# Side-chain requirements of a nanobody against ribosomal protein uL24

Lysine side chains are flexible and well hydrated, so a binder facing a lysine-rich surface must meet their charge while also covering the nonpolar groups between them. That is the problem at this site on the bacterial large ribosomal subunit protein uL24, where short strands and loops mix lysines with valine, isoleucine, methionine and proline. The binder is a 121-residue nanobody.

Target sequence: MFIKKGDKVVVITGKDKGKVGTVIEAQPKKDRVVVEGVNIIKKHVKNSQDAPQGGIVEKEAAIHVSNVMLQDPETGKPTRVGFETRDGKKVRISKKSGKEI

Starting nanobody: QVQLVESGGGLVQAGGSLRLSCAASGFTSDILLTHWYRQAPGKEREWVAAISAANGYTHYADSVKGRFTISRDNAKNTVYLQMNSLKPEDTAVYYCNVLTLDDGGEFEDYWGQGTQVTVSS

Structure prediction before any mutation:
């Protein structure tokens, strides 16, 4: 999976199209990410000692990586990601700028 | 007819401030991002800041973090760049750029004509 925690991404399809956020969780085995401020769901939480005022809370749910593009830190534009081998290691390359991400 | 009109440039002393405006009209596709870029004489155009249309998320180049603020007024279809603590190296033509994404997944860039910012030492 080409997206990592801490990346800035643009949502390119679906209900959140056009939103930008930072990846707060990557789920590589599911090809999903949790993005700050994206795919907000409402979850009912019962009253408890840990949540004495129960009710509805809002939380980011995961989205499939096909819904996002990485925002190139050099150009500010959405970019596709390529890979190159450098010093025996696979590194991410911005196809927009050609630079390591 | 798509139009992007930058304004607010001028001559200012180092340490001073300017506020640039980018007024947008005529767009039929969804605006994703509005950017500010700048180009100093003899140099390549460089990215400065971005704001997302959908959720107002802002992002800055390292060279301007803490000094510049991008913002928007959706009622006026206008994006601003507040530039504080200006330095001579901020001297450039500043360009507004709007990136759209259509229903077919095609990105399109639109550029303004630019506004000159000159910072004297």
């Amino acid at each position: 999976m080409f997206i990592k925690k801490g990346d800035k991404v643009v949502v390119i399809t679906g209900k959140d199209k056009g939103k930008v956020g930072t990846v707060i969780e990557a789920q590589p085995k599911k090809d999903r990410v949790v993005v700050e401020g994206v795919n907000i769901i409402k979850k009912h939480v019962k009253n408890s000692q840990d949540a004495p005022q129960g009710g509805i809370v809002e939380k980011e749910a995961a989205i499939h990586v096909s819904n996002v593009m990485l925002q190139d830190p050099e150009t500010g534009k959405p970019t596709r990601v390529g890979f190159e081998t450098r010093d025996g290691k696979k590194v991410r390359i911005s196809k927009k700028s050609g630079k390591e991400i | 007819q798509v139009q992007l009109v930058e304004s607010g440039g001028g001559l200012v002393q180092a340490g001073g401030s300017l506020r640039l405006s980018c007024a947008a009209s005529g767009f039929t596709s969804d605006i994703l991002l509005t950017h500010w870029y700048r180009q100093a004489p003899g140099k390549e155009r460089e990215w400065v800041a971005a704001i997302s249309a959908a959720n107002g998320y802002t992002h800055y180049a390292d060279s301007v973090k803490g000094r510049f603020t991008i913002s928007r007024d959706n009622a006026k279809n206008t994006v601003y760049l507040q530039m504080n603590s200006l330095k001579p190296e901020d001297t450039a033509v500043y360009y507004c750029n709007v990136l759209t994404l259509d229903d077919g997944g095609e990105f399109e860039d639109y550029w303004g004509q630019g506004t000159q910012v000159t910072v004297s030492s």

All structures and outcomes here come from prediction, and no binding has been measured. Residues are numbered sequentially along each chain, without an antibody numbering scheme. Edits are always to the binder, and each mutant is built on and compared with the current lead, initially the starting nanobody.

## 1. p.Leu99Ile/p.Leu101Tyr

In CDR3, Leu99 rests against target Pro78, and Leu101 against target Ile12 and Lys17. After these edits, the binder is predicted to bind far more loosely. It cannot be placed reliably, so its contacts are unknown. Earlier branching at 99 or a large ring at 101 may spoil the fit.

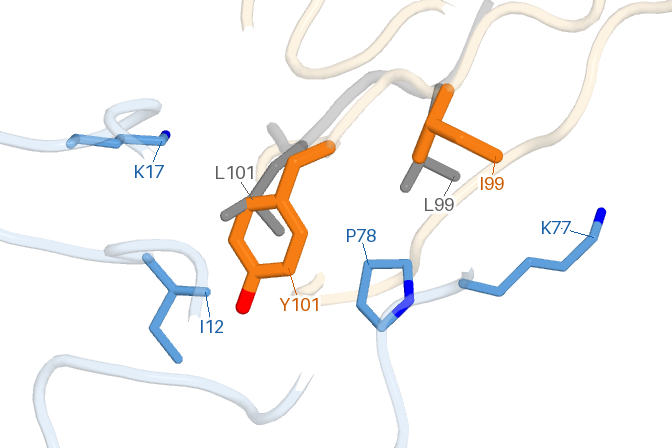
p.Leu99Ile/p.Leu101Tyr near target Ile12, Lys17, Lys77 and Pro78, with old side chains gray, new ones orange and target residues blue. Only one of the repeated predictions is pictured each time, with dashes for its possible hydrogen bonds; some don't hold up in repeat predictions, and the text doesn't count them.

## 2. p.Leu101Phe

Leu101, which touches target Ile12 and Lys17, now changes alone. For this edit, predicted binding is lower. Phe101 keeps both partners and binder Asp103 gains a salt bridge to Lys17, so the contacts do not explain the decline. A flat ring may fit less well than an aliphatic chain.

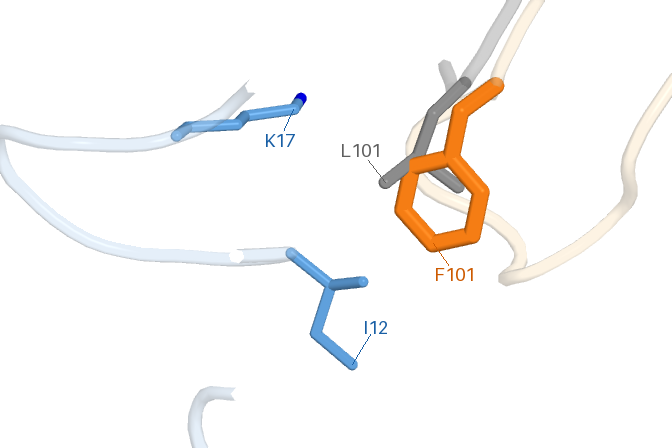
p.Leu101Phe beside target Ile12 and Lys17.

## 3. p.Leu32Met/p.His35Val/p.Asp109Glu

In CDR1, Leu32 grazes target Lys17 and Gly18, while His35 lies against target Gly76 and Lys77. CDR3 Asp109 forms a salt bridge with that same Lys77. Adding these edits is expected to make binding much weaker. No dependable binding mode emerges. Removing the histidine ring and lengthening the acid could both disturb the surroundings of Lys77.

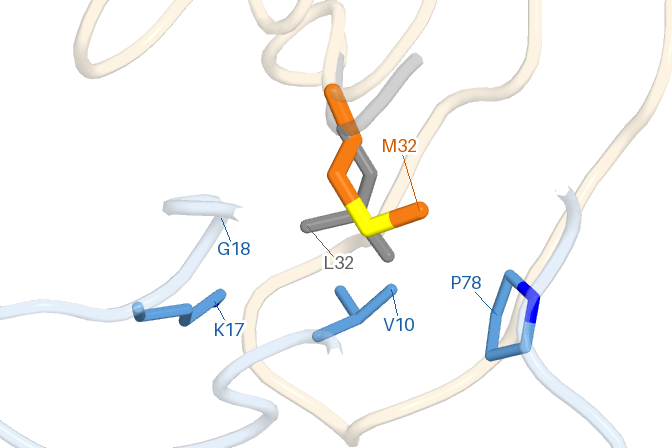
p.Leu32Met near target Val10, Lys17, Gly18 and Pro78.

## 4. p.Asn55Glu/p.Tyr57Thr/p.Leu101Asp

In CDR2, Asn55 touches target Lys19 and hydrogen-bonds to the Val20 backbone. Tyr57 covers target Lys8, Val20 and Gly21 and hydrogen-bonds to Thr22, while Leu101 meets target Ile12 and Lys17. For this variant, the interface is predicted to bind far worse. Its position becomes uncertain, suggesting that added negative charge cannot replace these close contacts, despite the nearby lysines.

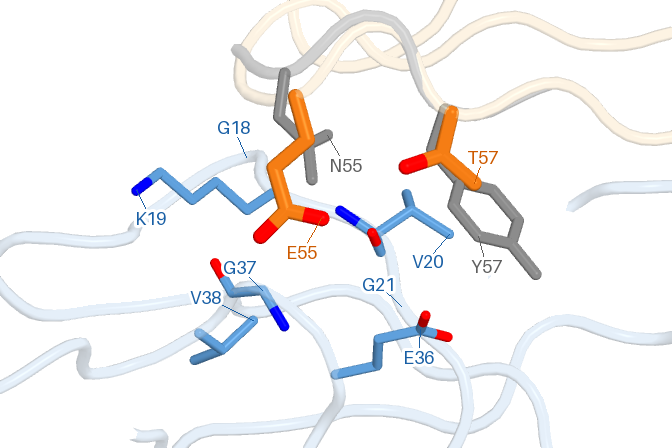
p.Asn55Glu/p.Tyr57Thr laid onto the earlier design's pose, near target Gly18, Lys19, Val20 and Gly21.

## 5. p.Leu33Gln/p.Glu106Arg

CDR1 Leu33 sits against target Pro78, whereas CDR3 Glu106 has no lasting target contact. In short, predicted binding is better, and this mutant becomes the current lead. Gln33 lightly brushes target Val10, Val20, Gln71 and Gly76 through Pro78. Arg106 makes no stable contact, and binder His59 leaves target Lys8. An amide may suit the partly polar surroundings of 33, but neither edit is tested alone.

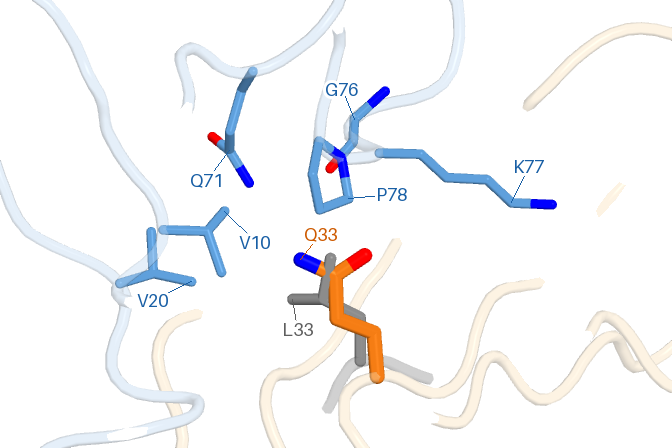
p.Leu33Gln among target Val10, Val20, Gln71, Gly76, Lys77 and Pro78.

## 6. p.Ser52Gln/p.Asp109Gln

CDR2 Ser52 lies by target Val20, and Asp109 pairs with target Lys77. After these edits, the binder is expected to bind far more loosely. No trustworthy complex is obtained. Neutral Gln109 cannot form a salt bridge, and Gln52 may need more room than is available.

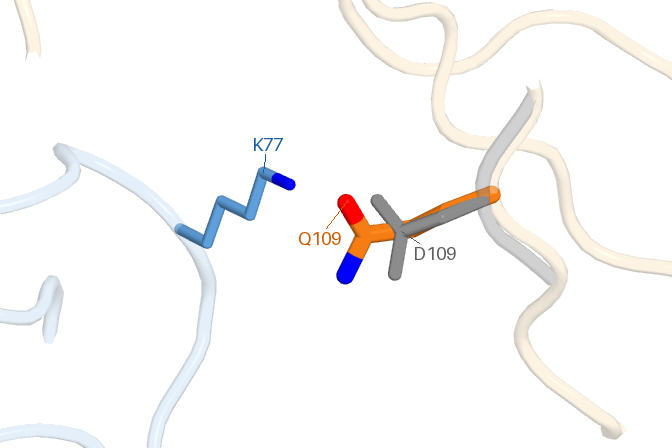
p.Asp109Gln laid onto the earlier design's pose, beside target Lys77.

## 7. p.Asn97Phe/p.Leu101Val

Asn97, at the base of CDR3, hydrogen-bonds to target Lys77. Leu101 touches target Ile12 and Lys17, and its backbone hydrogen-bonds to Lys17. For this pair, predicted binding is about steady, and the current lead stays. Phe97 leans on Lys77, Val101 retains only its packing with Lys17, and the Asp109 salt bridge disappears. New contacts from binder Asp30 to target Lys17, and binder His59 to target Pro73 and Thr75, may compensate.

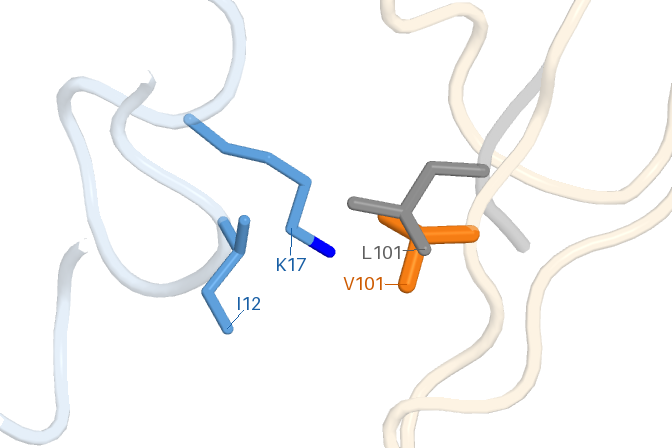
p.Leu101Val near target Ile12 and Lys17.

## 8. p.Asn55Ala

Asn55 lies along target Lys19 and hydrogen-bonds to the backbone of target Val20. Adding this edit is predicted to make binding much weaker. Ala55 holds no steady contact, binder Ala54 leaves target Gly18 and Lys19, and binder Tyr57 leaves target Lys8. New CDR1 contacts with target Lys17 and Gly18 do not make up the loss. The Asn55 amide therefore appears to anchor CDR2 to the target strand.

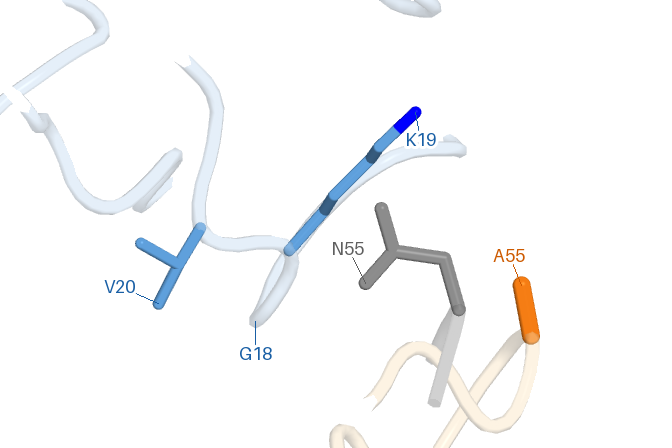
p.Asn55Ala beside target Gly18, Lys19 and Val20.

## 9. p.His35Val/p.Asn55Ser/p.Asn97Asp

His35 hydrogen-bonds to the target Thr75 backbone and touches Gly76 and Lys77. Asn55 bonds to the target Val20 backbone, and Asn97 to target Lys77. For this variant, the interface is expected to bind far worse. The binder has no well-defined placement. Serine may be too short to replace Asn55, and valine has no hydrogen-bonding side chain to replace His35.

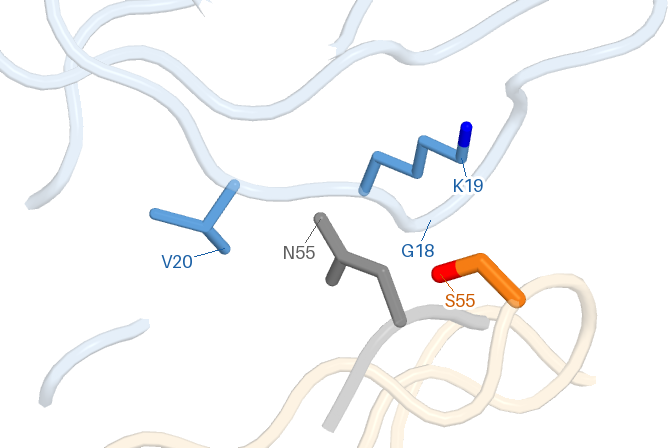
p.Asn55Ser beside target Gly18, Lys19 and Val20.

## 10. p.Phe107Tyr

CDR3 Phe107 nestles against target Met69 and Pro78. In short, modelled binding is much worse. Tyr107 loses Met69 and only skims Pro78. The added hydroxyl is probably costly to bury on this nonpolar patch, or too bulky for it, and displaces the ring.

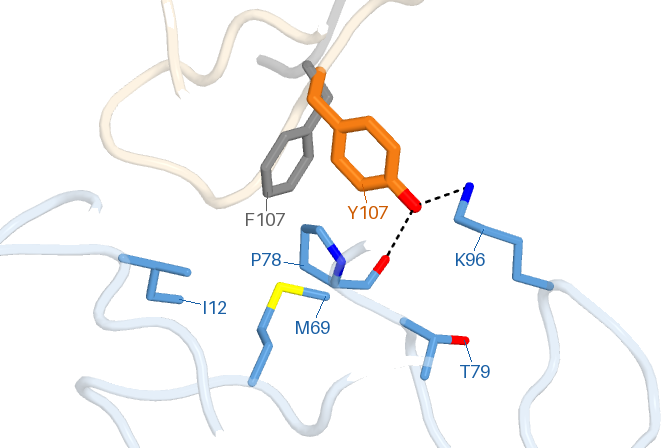
p.Phe107Tyr near target Ile12, Met69 and Pro78.

## 11. p.Ser29Gly/p.Ala53Ser/p.Leu101Ile

CDR1 Ser29 and CDR2 Ala53 make no steady target contact, while Leu101 meets target Ile12 and Lys17. After these edits, the binder is predicted to bind more tightly, and all are carried into the current lead. Ile101 keeps both partners, though not the backbone hydrogen bond to Lys17. Ser53 brushes target Gly18, and Gly29 stays clear. Binder Asp30 and Leu32 close onto Lys17, and binder His59 onto target Thr75. Snugger packing around Lys17 may explain the gain, which cannot be assigned to one edit.

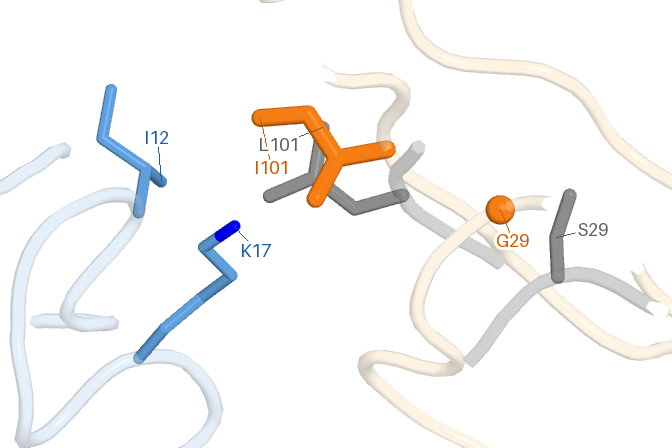
p.Ser29Gly/p.Leu101Ile, with target Ile12 and Lys17.

## 12. p.Ser52Thr/p.Ser53Asp/p.Leu99Ile

Ser52 grazes target Gly18 and Val20, Ser53 grazes Gly18, and Leu99 rests on target Pro78. For these edits, predicted binding is much lower. Thr52 presses on Val20, Asp53 finds no partner, and Ile99 shifts from Pro78 to target Lys77. Losing the proline contact may matter, as p.Leu99Ile also appears in mutant 1, though never alone.

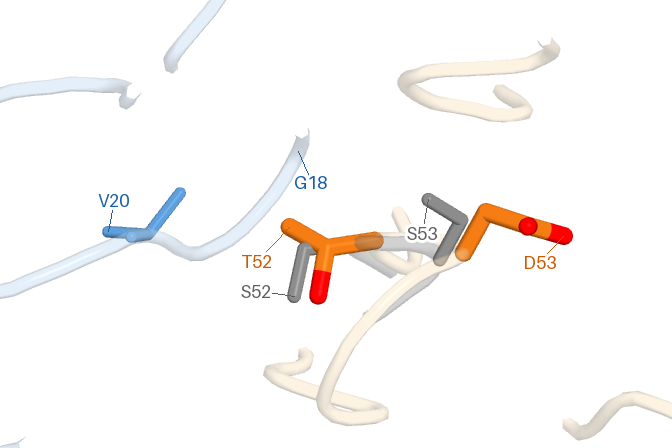
p.Ser52Thr/p.Ser53Asp near target Gly18 and Val20.

## 13. p.Leu32Met/p.Leu99Gln/p.Ile101Phe

Leu32 touches target Lys17, Leu99 touches target Pro78, and Ile101 touches target Ile12 and Lys17. Adding these edits is expected to make binding much weaker. The prediction settles on no credible arrangement. Phe101 is already unfavorable in mutant 2, and polar Gln99 probably covers the proline poorly.

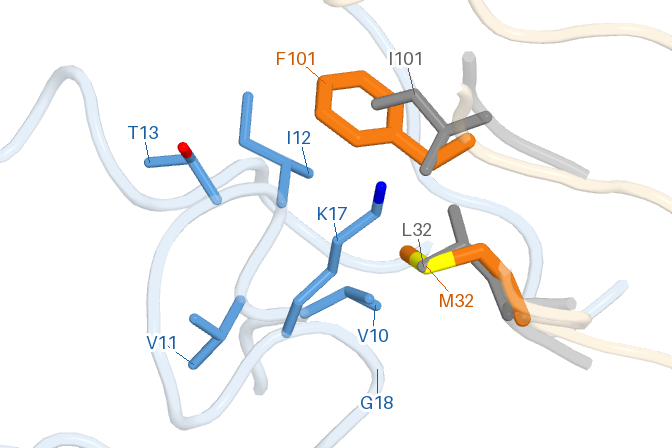
p.Leu32Met/p.Ile101Phe near target Val10, Ile12, Lys17 and Gly18.

## 14. p.Ser52Tyr/p.Tyr57Thr

Ser52 lightly touches target Gly18 and Val20, and Tyr57 spans target Lys8 and Val20. For this variant, the interface is predicted to bind far worse. Tyr52 reaches Val20 and hydrogen-bonds to target Gln71, but Thr57 loses contact, and binder Asn55 slips off target Lys19. A ring at 52 apparently cannot stand in for the ring at 57.

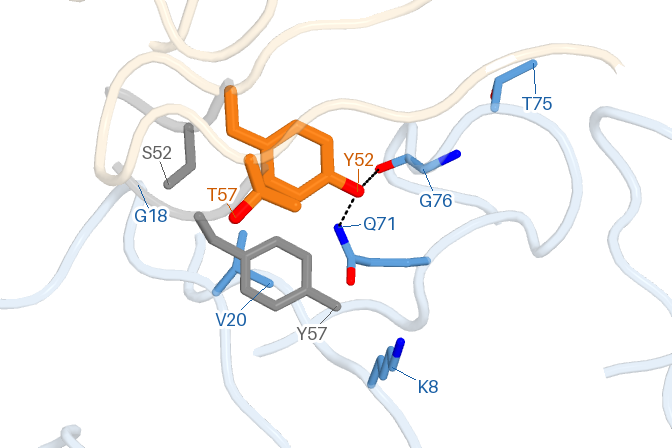
p.Ser52Tyr/p.Tyr57Thr near target Lys8, Gly18, Val20 and Gln71.

## 15. p.Gln33Glu

In the current lead, Gln33 hydrogen-bonds to the backbone of target Gly76. In short, computed binding is much worse. The binder can no longer be positioned with confidence. Glutamate has nearly the same shape but cannot donate a side-chain hydrogen bond. Because the original leucine cannot either and still gives a defined interface, burying a negative charge is the likelier problem.

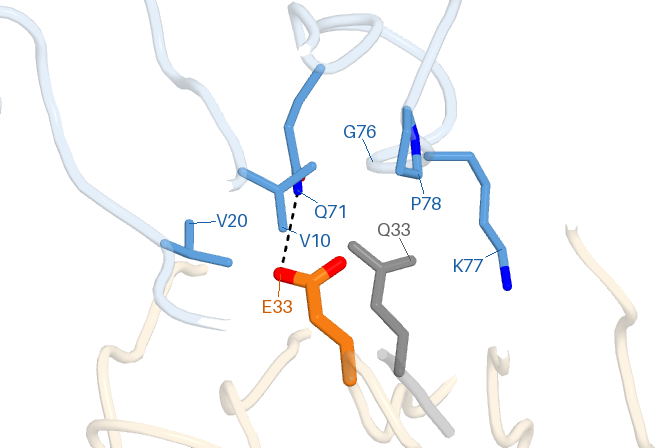
p.Gln33Glu among target Val10, Val20, Gln71, Gly76, Lys77 and Pro78.

## 16. p.Ala54Gly

CDR2 Ala54 lies against target Gly18 and Lys19. After this edit, the binder is predicted to bind more tightly, and the mutant becomes the current lead. Gly54 forms a backbone-to-backbone hydrogen bond with Gly18. Removing the methyl group probably lets the loop approach more closely or adopt a geometry that alanine disfavors.

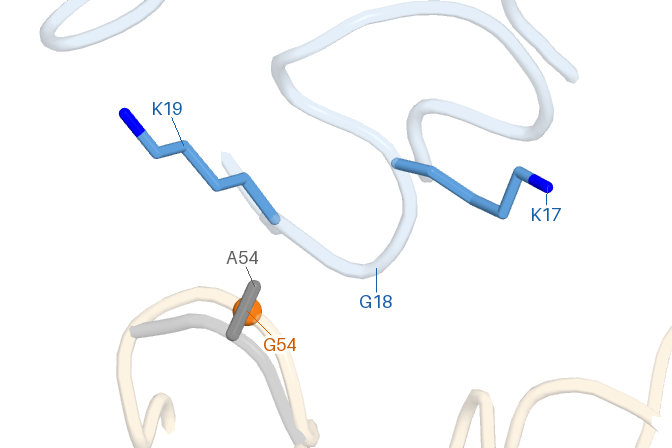
p.Ala54Gly beside target Lys17, Gly18 and Lys19.

## 17. p.Ser53Phe/p.Tyr57Met

Ser53 skims target Gly18, and Tyr57 lies across target Lys8 and Val20. For these edits, predicted binding is lower. Phe53 still only brushes Gly18, while Met57 keeps Val20 but loses Lys8. Methionine may replace only part of the ring's packing, and the phenylalanine appears to add little.

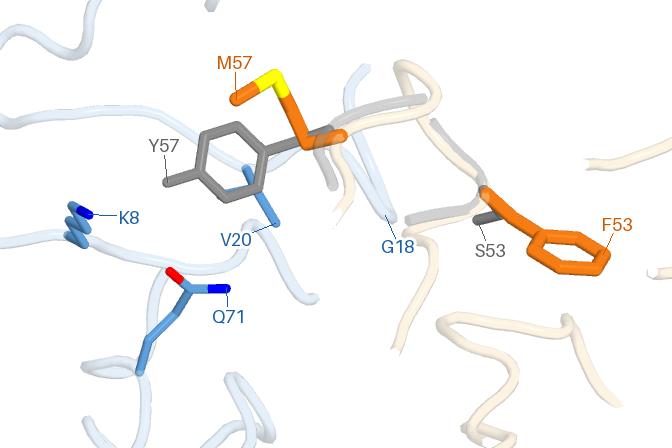
p.Ser53Phe/p.Tyr57Met near target Lys8, Gly18, Val20 and Gln71.

## 18. p.Ala50Gly/p.Gly54Arg/p.Asn55Tyr

In CDR2, Ala50 grazes target Thr75, Gly54 bonds to the target Gly18 backbone, and Asn55 engages target Lys19 and Val20. Adding these edits is expected to make binding much weaker. Gly50 loses contact, Arg54 bonds to the target Lys15 backbone, and Tyr55 just reaches target Lys15 and Asp16. Binder Tyr57 leaves target Lys8 and Val20, suggesting that the bulky replacements push CDR2 off the strand.

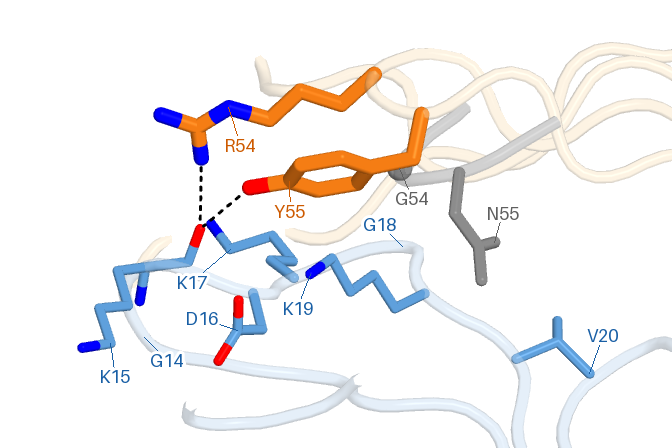
p.Gly54Arg/p.Asn55Tyr near target Lys15, Asp16, Gly18, Lys19 and Val20.

## What the predictions favor

The best design is mutant 16, carrying p.Ser29Gly/p.Leu33Gln/p.Ala53Ser/p.Ala54Gly/p.Leu101Ile/p.Glu106Arg. It is predicted to bind far better than the starting nanobody, through a confidently modelled interface.

Final nanobody: QVQLVESGGGLVQAGGSLRLSCAASGFTGDILQTHWYRQAPGKEREWVAAISSGNGYTHYADSVKGRFTISRDNAKNTVYLQMNSLKPEDTAVYYCNVLTIDDGGRFEDYWGQGTQVTVSS

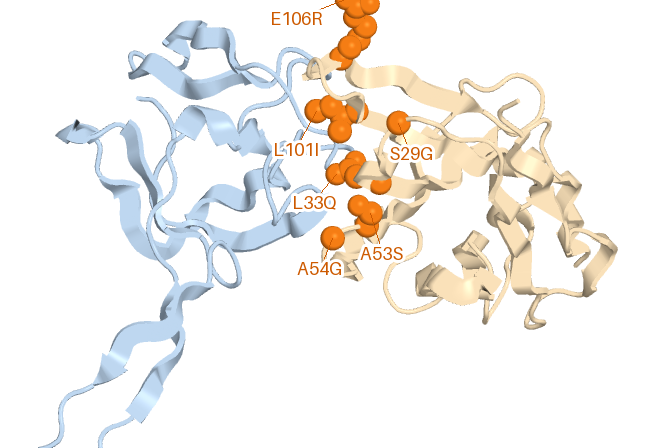
The final complex, with the target pale blue, the binder pale orange and side chains that differ from the start as orange spheres.

Along target Gly18 to Val20, the predictions favor a compact CDR2 that hydrogen-bonds to the backbone through Gly54 and Asn55, with Tyr57 covering target Lys8 and Val20. Target Ile12, Met69 and Pro78 call for nonpolar partners: an aliphatic residue at 101, leucine at 99 and phenylalanine at 107. The target loop from Glu74 to Lys77 is held by binder Gln33, His35, Tyr37, Trp47, His59 and Asn97, while Asp30 and Asp109 pair with target Lys17 and Lys77, respectively.

Single edits support Gly54, Asn55 and Phe107 most directly, and argue against alanine at 55, tyrosine at 107, phenylalanine at 101 and glutamate at 33. Combined edits warn, less certainly, against enlarging 52, replacing 35, 57 or 99, or adding acids merely because the target is rich in lysine.